Engineer: The target is a Spirochaetota (S)-ureidoglycine aminohydrolase cupin domain-containing protein: MKNYSIDFESQKWIGSIPGLQFKEWIIEDKKVRLVEFSDSLNEEEWCQKGHLGYVLEGRAKVVFSQGIEVLFQAGDMICIPAGVKDQHKTEIKKGEKALILFFDSL

The starting design is a 74-residue minibinder: MSRLQRLLQRAARALREFAENAEELYERYRRLRRAAGGGEDDEEDYRRYRRLVRNRARDMYDEVAELLRRESQS

Here is the predicted structure of the unmutated complex.
């Protein structure tokens, strides 16, 4: 059954791991995800997925396995290629949250 | 107008302008990666990736615009 309207506020969050919850939609066979990161986020594995996103609120530090750290804050675009060379983890400062809109990567 | 709707409207505006910003973000990211030991041979891969992301940015705008359309109908 097609749903031509969305009430974002009443839609439930989907939790995947502590500190990460999201909502997602399929638009023209592509996925759009609204993701909230919190300070309880503790990723055990390096992420090798690519990411295309836009930070809506807050800030998130992305740590790359090579040692580079990039702080993304509200208004920033996130463009991380897939692969081991750019593998990373997200960190959120204690007491903070980040709200990020993610799109299917390349 | 809800808070999320306002945030998505800002995102849509930013994505419309994204092509030029995507190149700048890649240049900053590329310089940082080279400093951390990334090879110069990655340059052509990153140029190709930049073009693909710029083209993808139009799709990303369309996706946000559709979400805004669906929200305004609720």
């Amino acid at each position: 059954m097609k749903n031509y309207s969305i009430d974002f506020e009443s839609q439930k969050w989907i939790g995947s791991i502590p500190g990460l919850q999201f909502k997602e939609w399929i638009i023209e066979d592509k996925k759009v995800r609204l993701v909230e990161f919190s300070d309880s986020l503790n990723e055990e594995e390096w992420c090798q997925k690519g990411h295309l996103g836009y930070v809506l609120e807050g800030r998130a530090k992305v740590v790359f396995s090579q040692g580079i750290e990039v702080l993304f804050q509200a208004g920033d675009m996130i463009c991380i290629p897939a692969g081991v060379k750019d593998q990373h983890k997200t960190e959120i400062k204690k007491g903070e949250k980040a709200l990020i809109l993610f799109f299917d990567s390349l | 107008m809800s808070r999320l709707q306002r945030l998505l409207q800002r995102a849509a505006r930013a994505l419309r302008e994204f092509a030029e910003n995507a190149e700048e973000l890649y240049e900053r990211y590329r310089r940082l990666r080279r400093a951390a030991g990334g090879g110069e041979d990655d340059e052509e891969d990153y140029r190709r990736y930049r073009r693909l992301v710029r083209n993808r940015a139009r799709d990303m705008y369309d996706e946000v615009a559709e979400l805004l359309r669906r929200e305004s109908q609720s």

What is the site like?

Analyst: The binder's three helices cover mostly strands, where target Tyr54, Leu56, Met77 and Phe103 offer a hydrophobic surface with charged residues nearby. All structures and outcomes here are computed predictions about the interface, not measurements. Each mutant is made from the best design so far, the parent.

Engineer: In helices 1 and 3, binder Leu7 touches target Leu56 and Glu57, and binder Met60 touches target Leu52 and Phe103. Does L7P/M60F make the binder stickier?

Analyst: No, it is predicted to be less sticky, with no reliable placement. Proline may disrupt helix 1, though either replacement could be responsible.

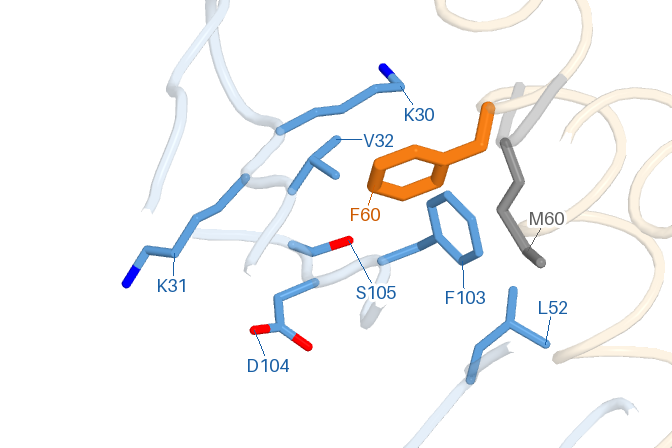
M60F near target Leu52 and Phe103, with the old side chain gray, the new one orange and target residues blue. Dashes in these pictures mark polar contacts in a single prediction; the text follows the consensus of the predictions, so the two can differ.

Engineer: Binder Arg3 forms a salt bridge with target Glu57, and binder Leu52 touches target Leu106. Quick check on R3F/L52M: gain, loss, or wash?

Analyst: A large predicted loss, with the arrangement uncertain. Phenylalanine cannot keep the salt bridge, which may contribute.

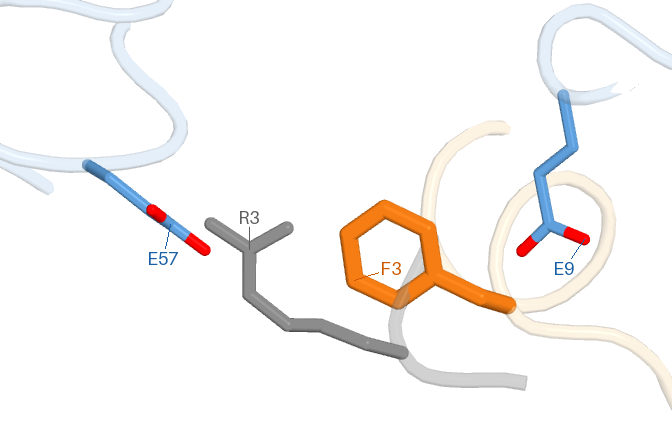
R3F near target Glu9 and Glu57.

Engineer: Binder Leu32, in helix 2, meets target Ile68, and binder Val53 meets target Leu106. Would L32M/V53F make binding worse or better?

Analyst: Far worse, by prediction. No dependable pose emerges; perhaps the ring is too bulky for valine's space.

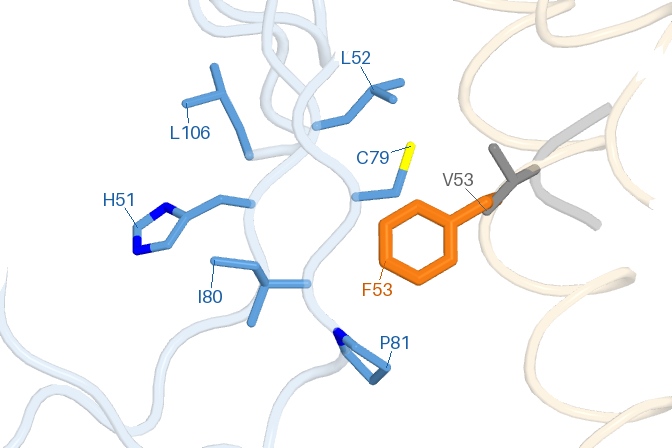
V53F near target Cys79, Pro81 and Leu106.

Engineer: Binder Leu8 contacts target Phe8 and Leu101, while binder Leu67 lies against target Phe8, Trp25, Ile27 and Val32. Is L8F/L67A stickier?

Analyst: No, far less sticky in the model, which cannot place it confidently. Alanine probably leaves a hydrophobic gap, and phenylalanine may crowd its neighbors.

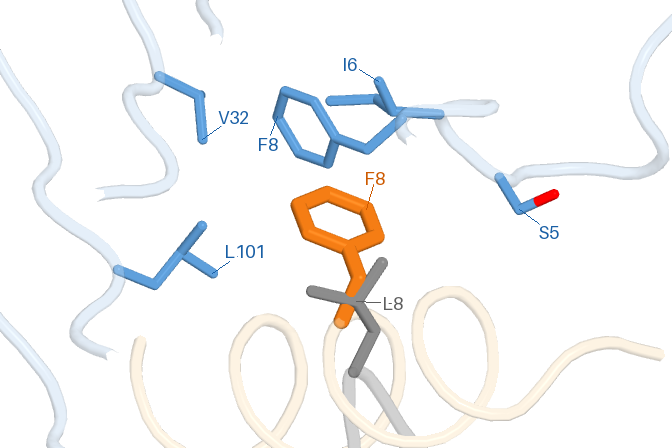
L8F near target Phe8 and Leu101.

Engineer: Binder Ala14 rests on target Tyr54, and binder Ala36 on target Ile68. Is A14L/A36V a gain, loss, or wash?

Analyst: A large computed loss, with no trustworthy contacts to inspect. Both replacements add bulk where room may be limited.

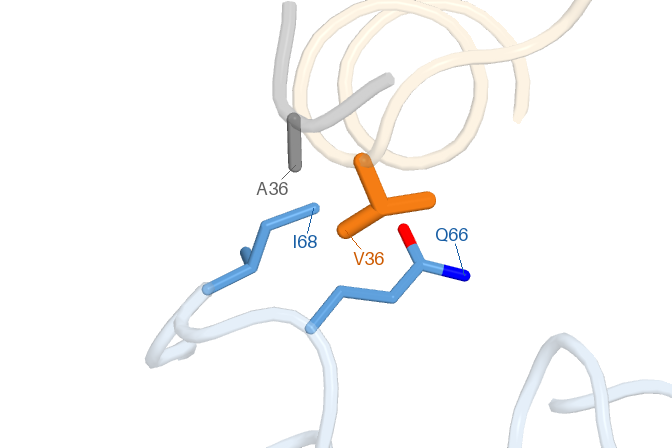
A36V laid onto the parent's pose, near target Gln66 and Ile68.

Engineer: Binder Tyr46 has no steady contact, while binder Glu63 touches target Ile27, Lys30 and Val32. Would Y46T/E63Y bind worse or better?

Analyst: Far worse is the prediction, and the pose is unresolved. Removing a negative charge beside target Lys30 could be costly.

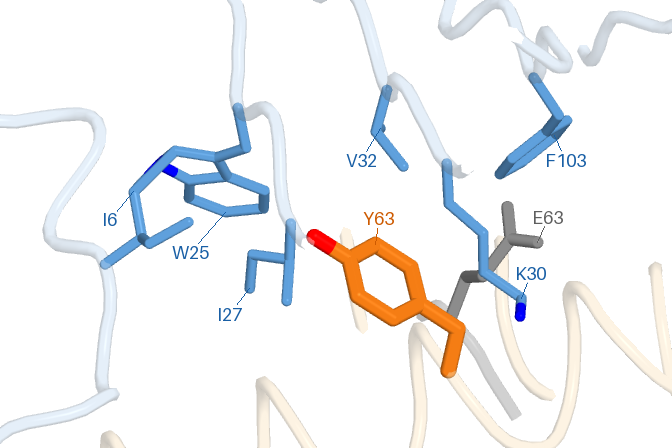
E63Y near target Ile27, Lys30 and Val32.

Engineer: Binder Tyr29 touches target Pro81 and hydrogen-bonds to target Asp86; binder Leu52 meets target Leu106. Does Y29N/L52D add stickiness?

Analyst: No, predicted stickiness falls sharply, with no clear placement. Losing the ring or putting a charge against leucine might explain it.

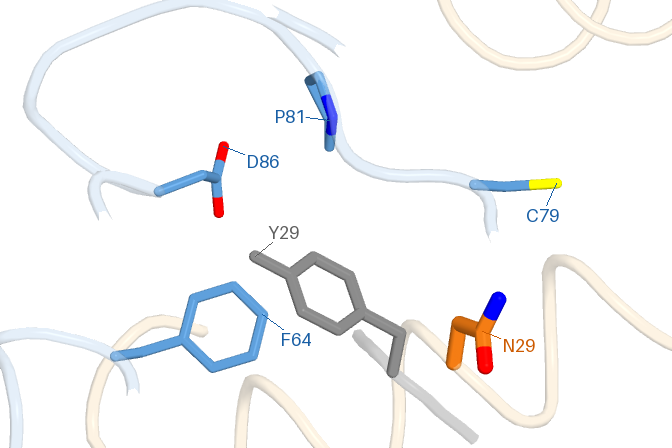
Y29N laid onto the parent's pose, near target Pro81 and Asp86.

Engineer: Binder Arg56 and Ser74 hydrogen-bond to the target backbone at Asp104 and Ile6, and touch target Leu106 and Asp7, respectively. R56F/S74Q: gain, loss, or wash?

Analyst: A large predicted loss. The geometry is uncertain, but a phenylalanine side chain cannot supply arginine's hydrogen bond.

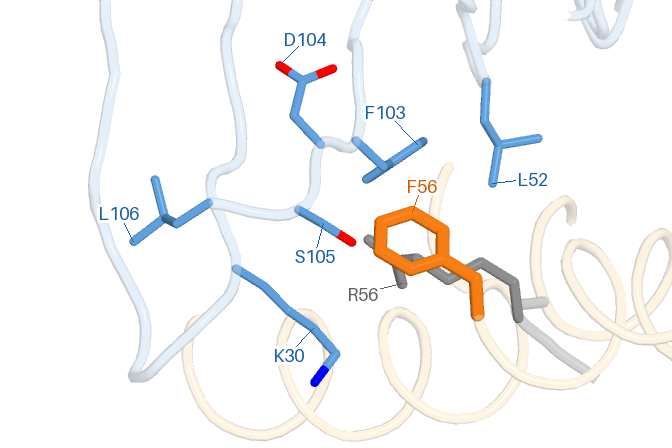
R56F near target Asp104 and Leu106.

Engineer: Binder Ala14 touches target Tyr54, and binder Glu24 has no steady partner on the target. Would A14D/E24V bind worse or better?

Analyst: Better, by prediction, so it becomes the parent. Binder Asp14 keeps the contact with target Tyr54 and adds a hydrogen bond, plausibly because a short carboxylate suits the tyrosine hydroxyl. Binder Val24 makes no steady contact, but its contribution cannot be separated. Elsewhere, binder Arg28 and Arg31 gain hydrogen bonds to the target backbone, while binder Tyr29 leaves target Pro81.

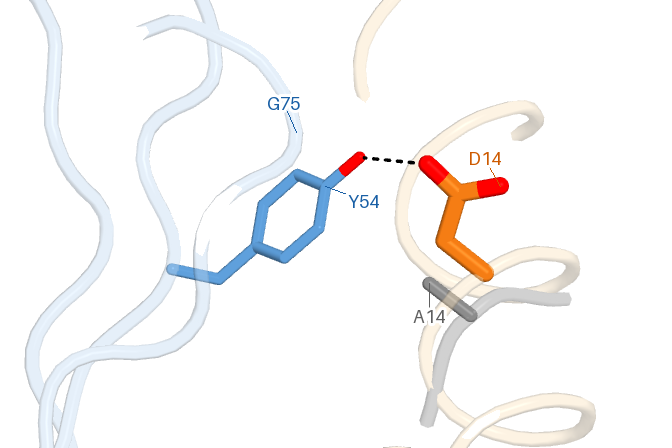
A14D near target Tyr54 and Gly75.

Engineer: Binder Leu67 lies against target Phe8, Trp25, Ile27 and Val32. Binder Arg70 touches target Tyr4, Ile6 and Ile27 and bonds to the target backbone at Ile26. Is L67W/R70I stickier?

Analyst: No, less sticky in the model. Binder Trp67 reaches only target Tyr4 and Ile27, and binder Ile70 holds no steady contact. The pose shifts, and binder Arg28 and Arg31 lose their backbone bonds. Tryptophan may not fit leucine's niche.

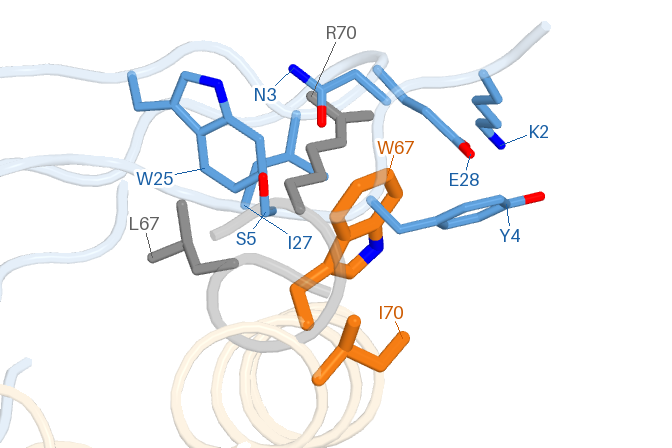
L67W/R70I near target Tyr4, Trp25 and Ile27.

Engineer: Binder Leu7 touches target Leu56 and Glu57, while binder Ala36 now lacks a steady contact. L7E/A36K: gain, loss, or wash?

Analyst: A large computed loss, without a credible pose. Glutamate probably suits neither the hydrophobic neighbor nor the acidic one.

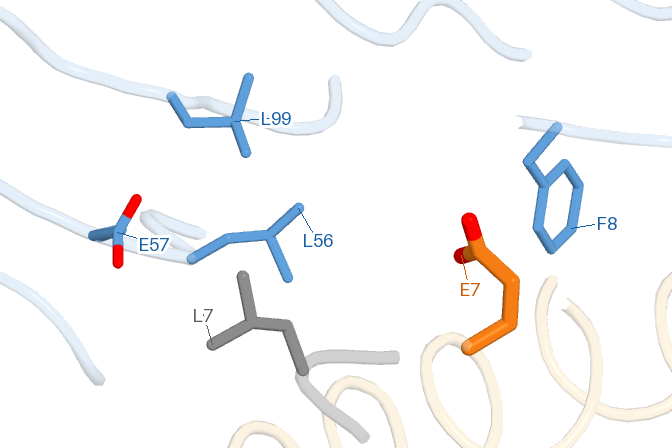
L7E laid onto the parent's pose, near target Leu56 and Glu57.

Engineer: Binder Arg28 forms a salt bridge with target Asp76 and bonds to the target backbone at Gly75. Binder Gly38, in a loop, has no steady contact. Would R28Q/G38F bind worse or better?

Analyst: Better in the prediction, making this the new parent. Binder Gln28 hydrogen-bonds to target Asp76, binder Phe38 settles against target Ile68, and binder Ala57 gains target Met77. The added hydrophobic contact may outweigh the lost salt bridge, though neither replacement appears alone.

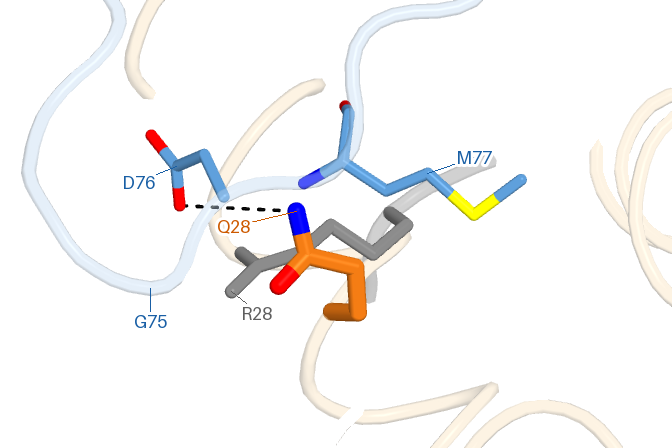
R28Q near target Gly75, Asp76 and Met77.

Engineer: Binder Leu7 contacts target Leu56, and binder Arg10 only grazes target Tyr54, Leu56 and Ala74. Does L7I/R10A make it stickier?

Analyst: No, it is predicted to be far less sticky. Binder Ile7 touches target Leu56 and Glu57, binder Ala10 has no steady contact, and other contacts come and go. These modest changes do not explain so large a drop.

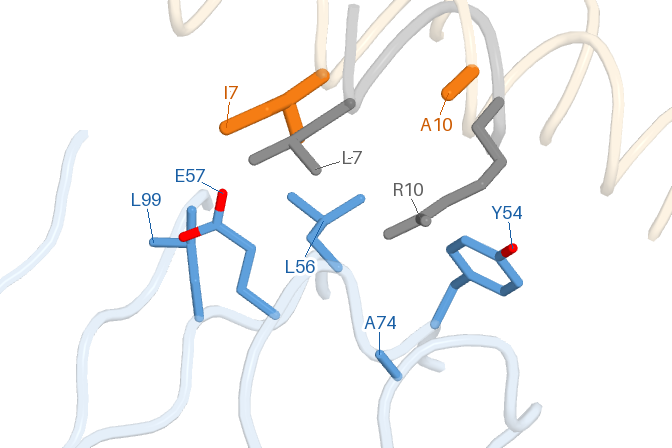
L7I/R10A near target Tyr54, Leu56 and Glu57.

Engineer: Binder Leu7 sits against target Leu56, and binder Asp14 hydrogen-bonds to target Tyr54. L7F/D14E: gain, loss, or wash?

Analyst: A large predicted loss, with placement in doubt. Both replacements keep their broad chemistry but grow, suggesting that size matters along helix 1.

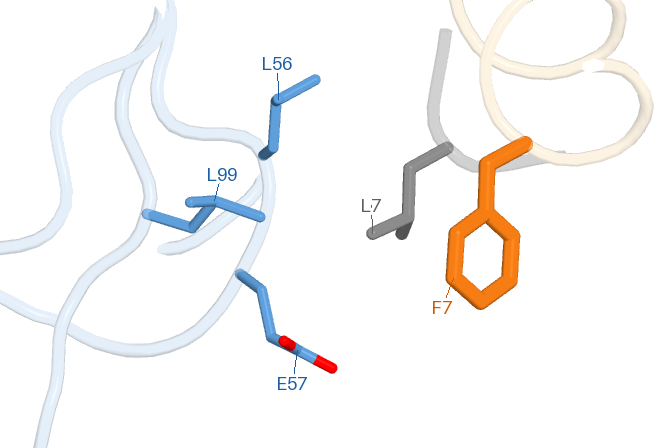
L7F laid onto the parent's pose, near target Leu56, Glu57 and Leu99.

Engineer: Binder Ala36 brushes target Ile68, Glu69 and Val70, while binder Arg56 lies on target Leu52 and Leu106. Would A36I/R56W bind worse or better?

Analyst: Far worse, as modelled. Binder Trp56 touches target Leu52 and Cys79, and binder Ile36 has no steady contact. Binder Gln28 loses its hydrogen bond and binder Phe38 leaves target Ile68, so the added bulk may unseat that region.

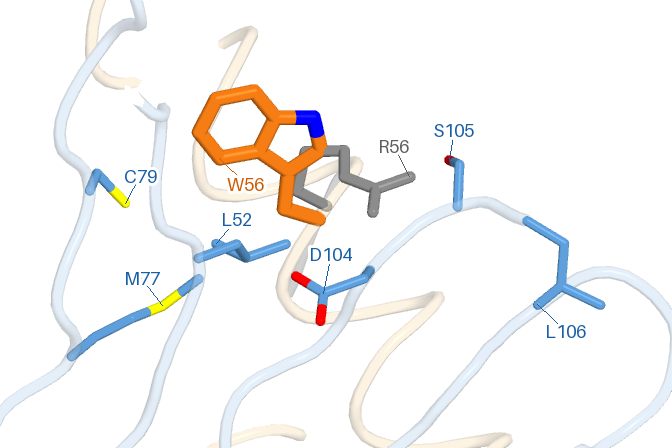
R56W near target Leu52, Cys79 and Leu106.

Engineer: Binder Gly39 has no steady contact. Binder Glu71 touches target Phe8 and bonds to its backbone, but sits near the like charge of target Asp7. Is G39P/E71M stickier?

Analyst: No, about equally sticky by prediction, so the parent stays. Binder Met71 still touches target Phe8, and binder Pro39 adds no contact. Relief from repulsion may offset the lost hydrogen bond.

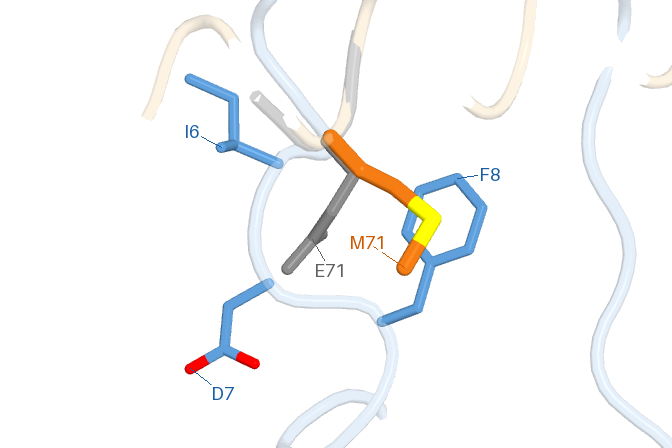
E71M near target Ile6, Asp7 and Phe8.

Engineer: Binder Asp14 bonds to target Tyr54; binder Arg70 bonds to the target backbone at Ile26 and touches target Ile27. D14W/R70L: gain, loss, or wash?

Analyst: A large computed loss. Binder Trp14 contacts target Tyr54 and Met77 without the hydrogen bond. Binder Leu70 lies along target Tyr4, Ser5 and Ile6, bonding backbone to backbone with the last. Binder Gln28 and Arg31 lose hydrogen bonds too, and the new contacts apparently cannot compensate.

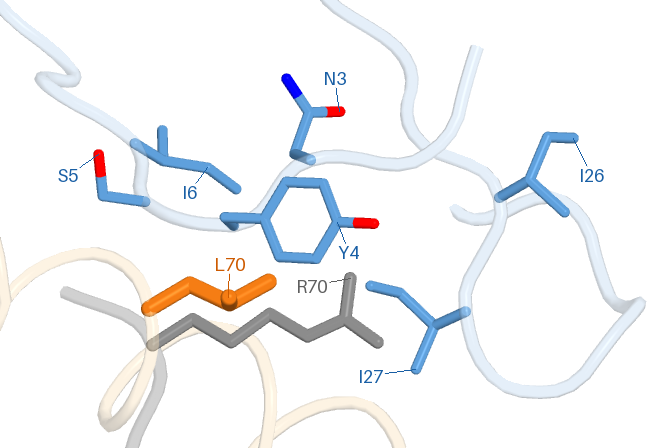
R70L near target Tyr4, Ile6 and Ile26.

Engineer: Binder Arg31 pairs with target Asp76, touches target Gln73 and bonds to the target backbone at Leu71. Binder Met60 contacts target Leu52, Gly53, Met77 and Phe103. Would R31E/M60R bind worse or better?

Analyst: Far worse is expected, and no pose is convincing. Glutamate would likely repel target Asp76, while arginine would bring charge into a hydrophobic patch.

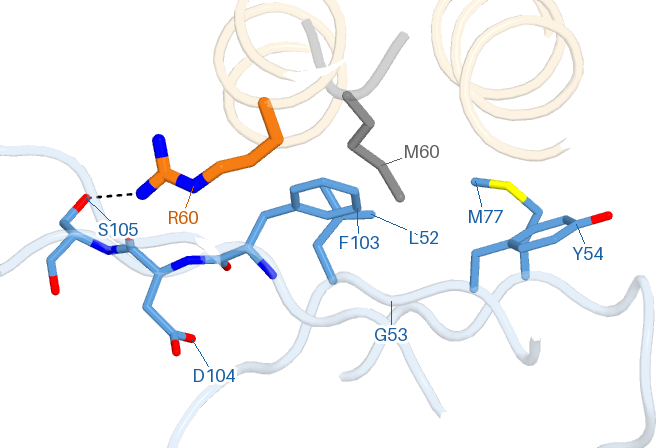
M60R near target Leu52, Met77 and Phe103.

Engineer: Binder Leu4 touches target Phe8 and Leu34, and binder Arg10 skims target Tyr54, Leu56 and Ala74. Does L4A/R10F make it stickier?

Analyst: No, far less sticky in the prediction, with no settled arrangement. Shortening leucine may remove useful packing, though the new ring could also interfere.

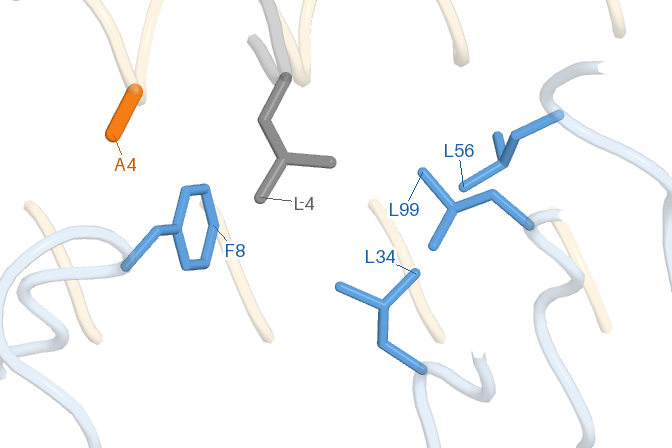
L4A laid onto the parent's pose, near target Phe8 and Leu34.

Engineer: Which design is best overall?

Analyst: The one carrying A14D/E24V/R28Q/G38F, which has a confidently modelled interface and is predicted to bind far better than the start: MSRLQRLLQRAARDLREFAENAEVLYEQYRRLRRAAGFGEDDEEDYRRYRRLVRNRARDMYDEVAELLRRESQS

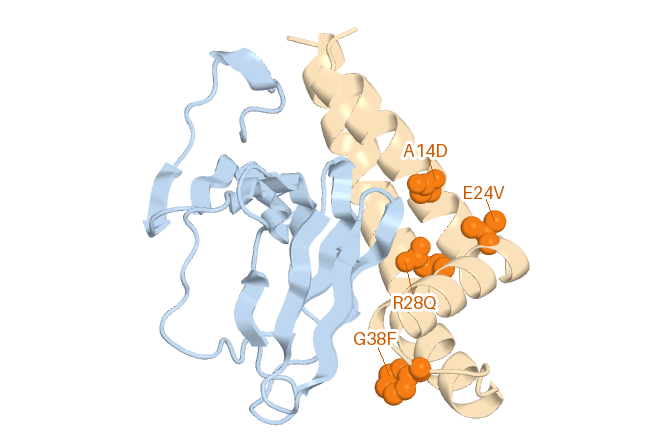
The final complex, with the target pale blue, the binder pale orange and side chains that differ from the start as orange spheres.

Engineer: What does this target want from a binder?

Analyst: The predictions favor aliphatic side chains on its hydrophobic surface: binder Leu4, Leu7 and Leu8 around target Phe8 and Leu56, binder Met60 against target Met77 and Phe103, and binder Leu67 against target Trp25, Ile27 and Val32. An added ring finds room in the loop, where binder Phe38 reaches target Ile68.

They also favor well-matched polar partners: a short acid at binder position 14 for target Tyr54, binder Gln28 and Arg31 for target Asp76, binder Arg3 for target Glu57, binder Glu63 for target Lys30, and binder Arg70 for the target backbone.

Because the replacements come in pairs, lessons about single positions remain inferences. Still, the predictions argue against putting larger aromatics on the helices' contact faces, shrinking the contacting leucines, adding charge against hydrophobic patches, or replacing binder Leu7, even with isoleucine.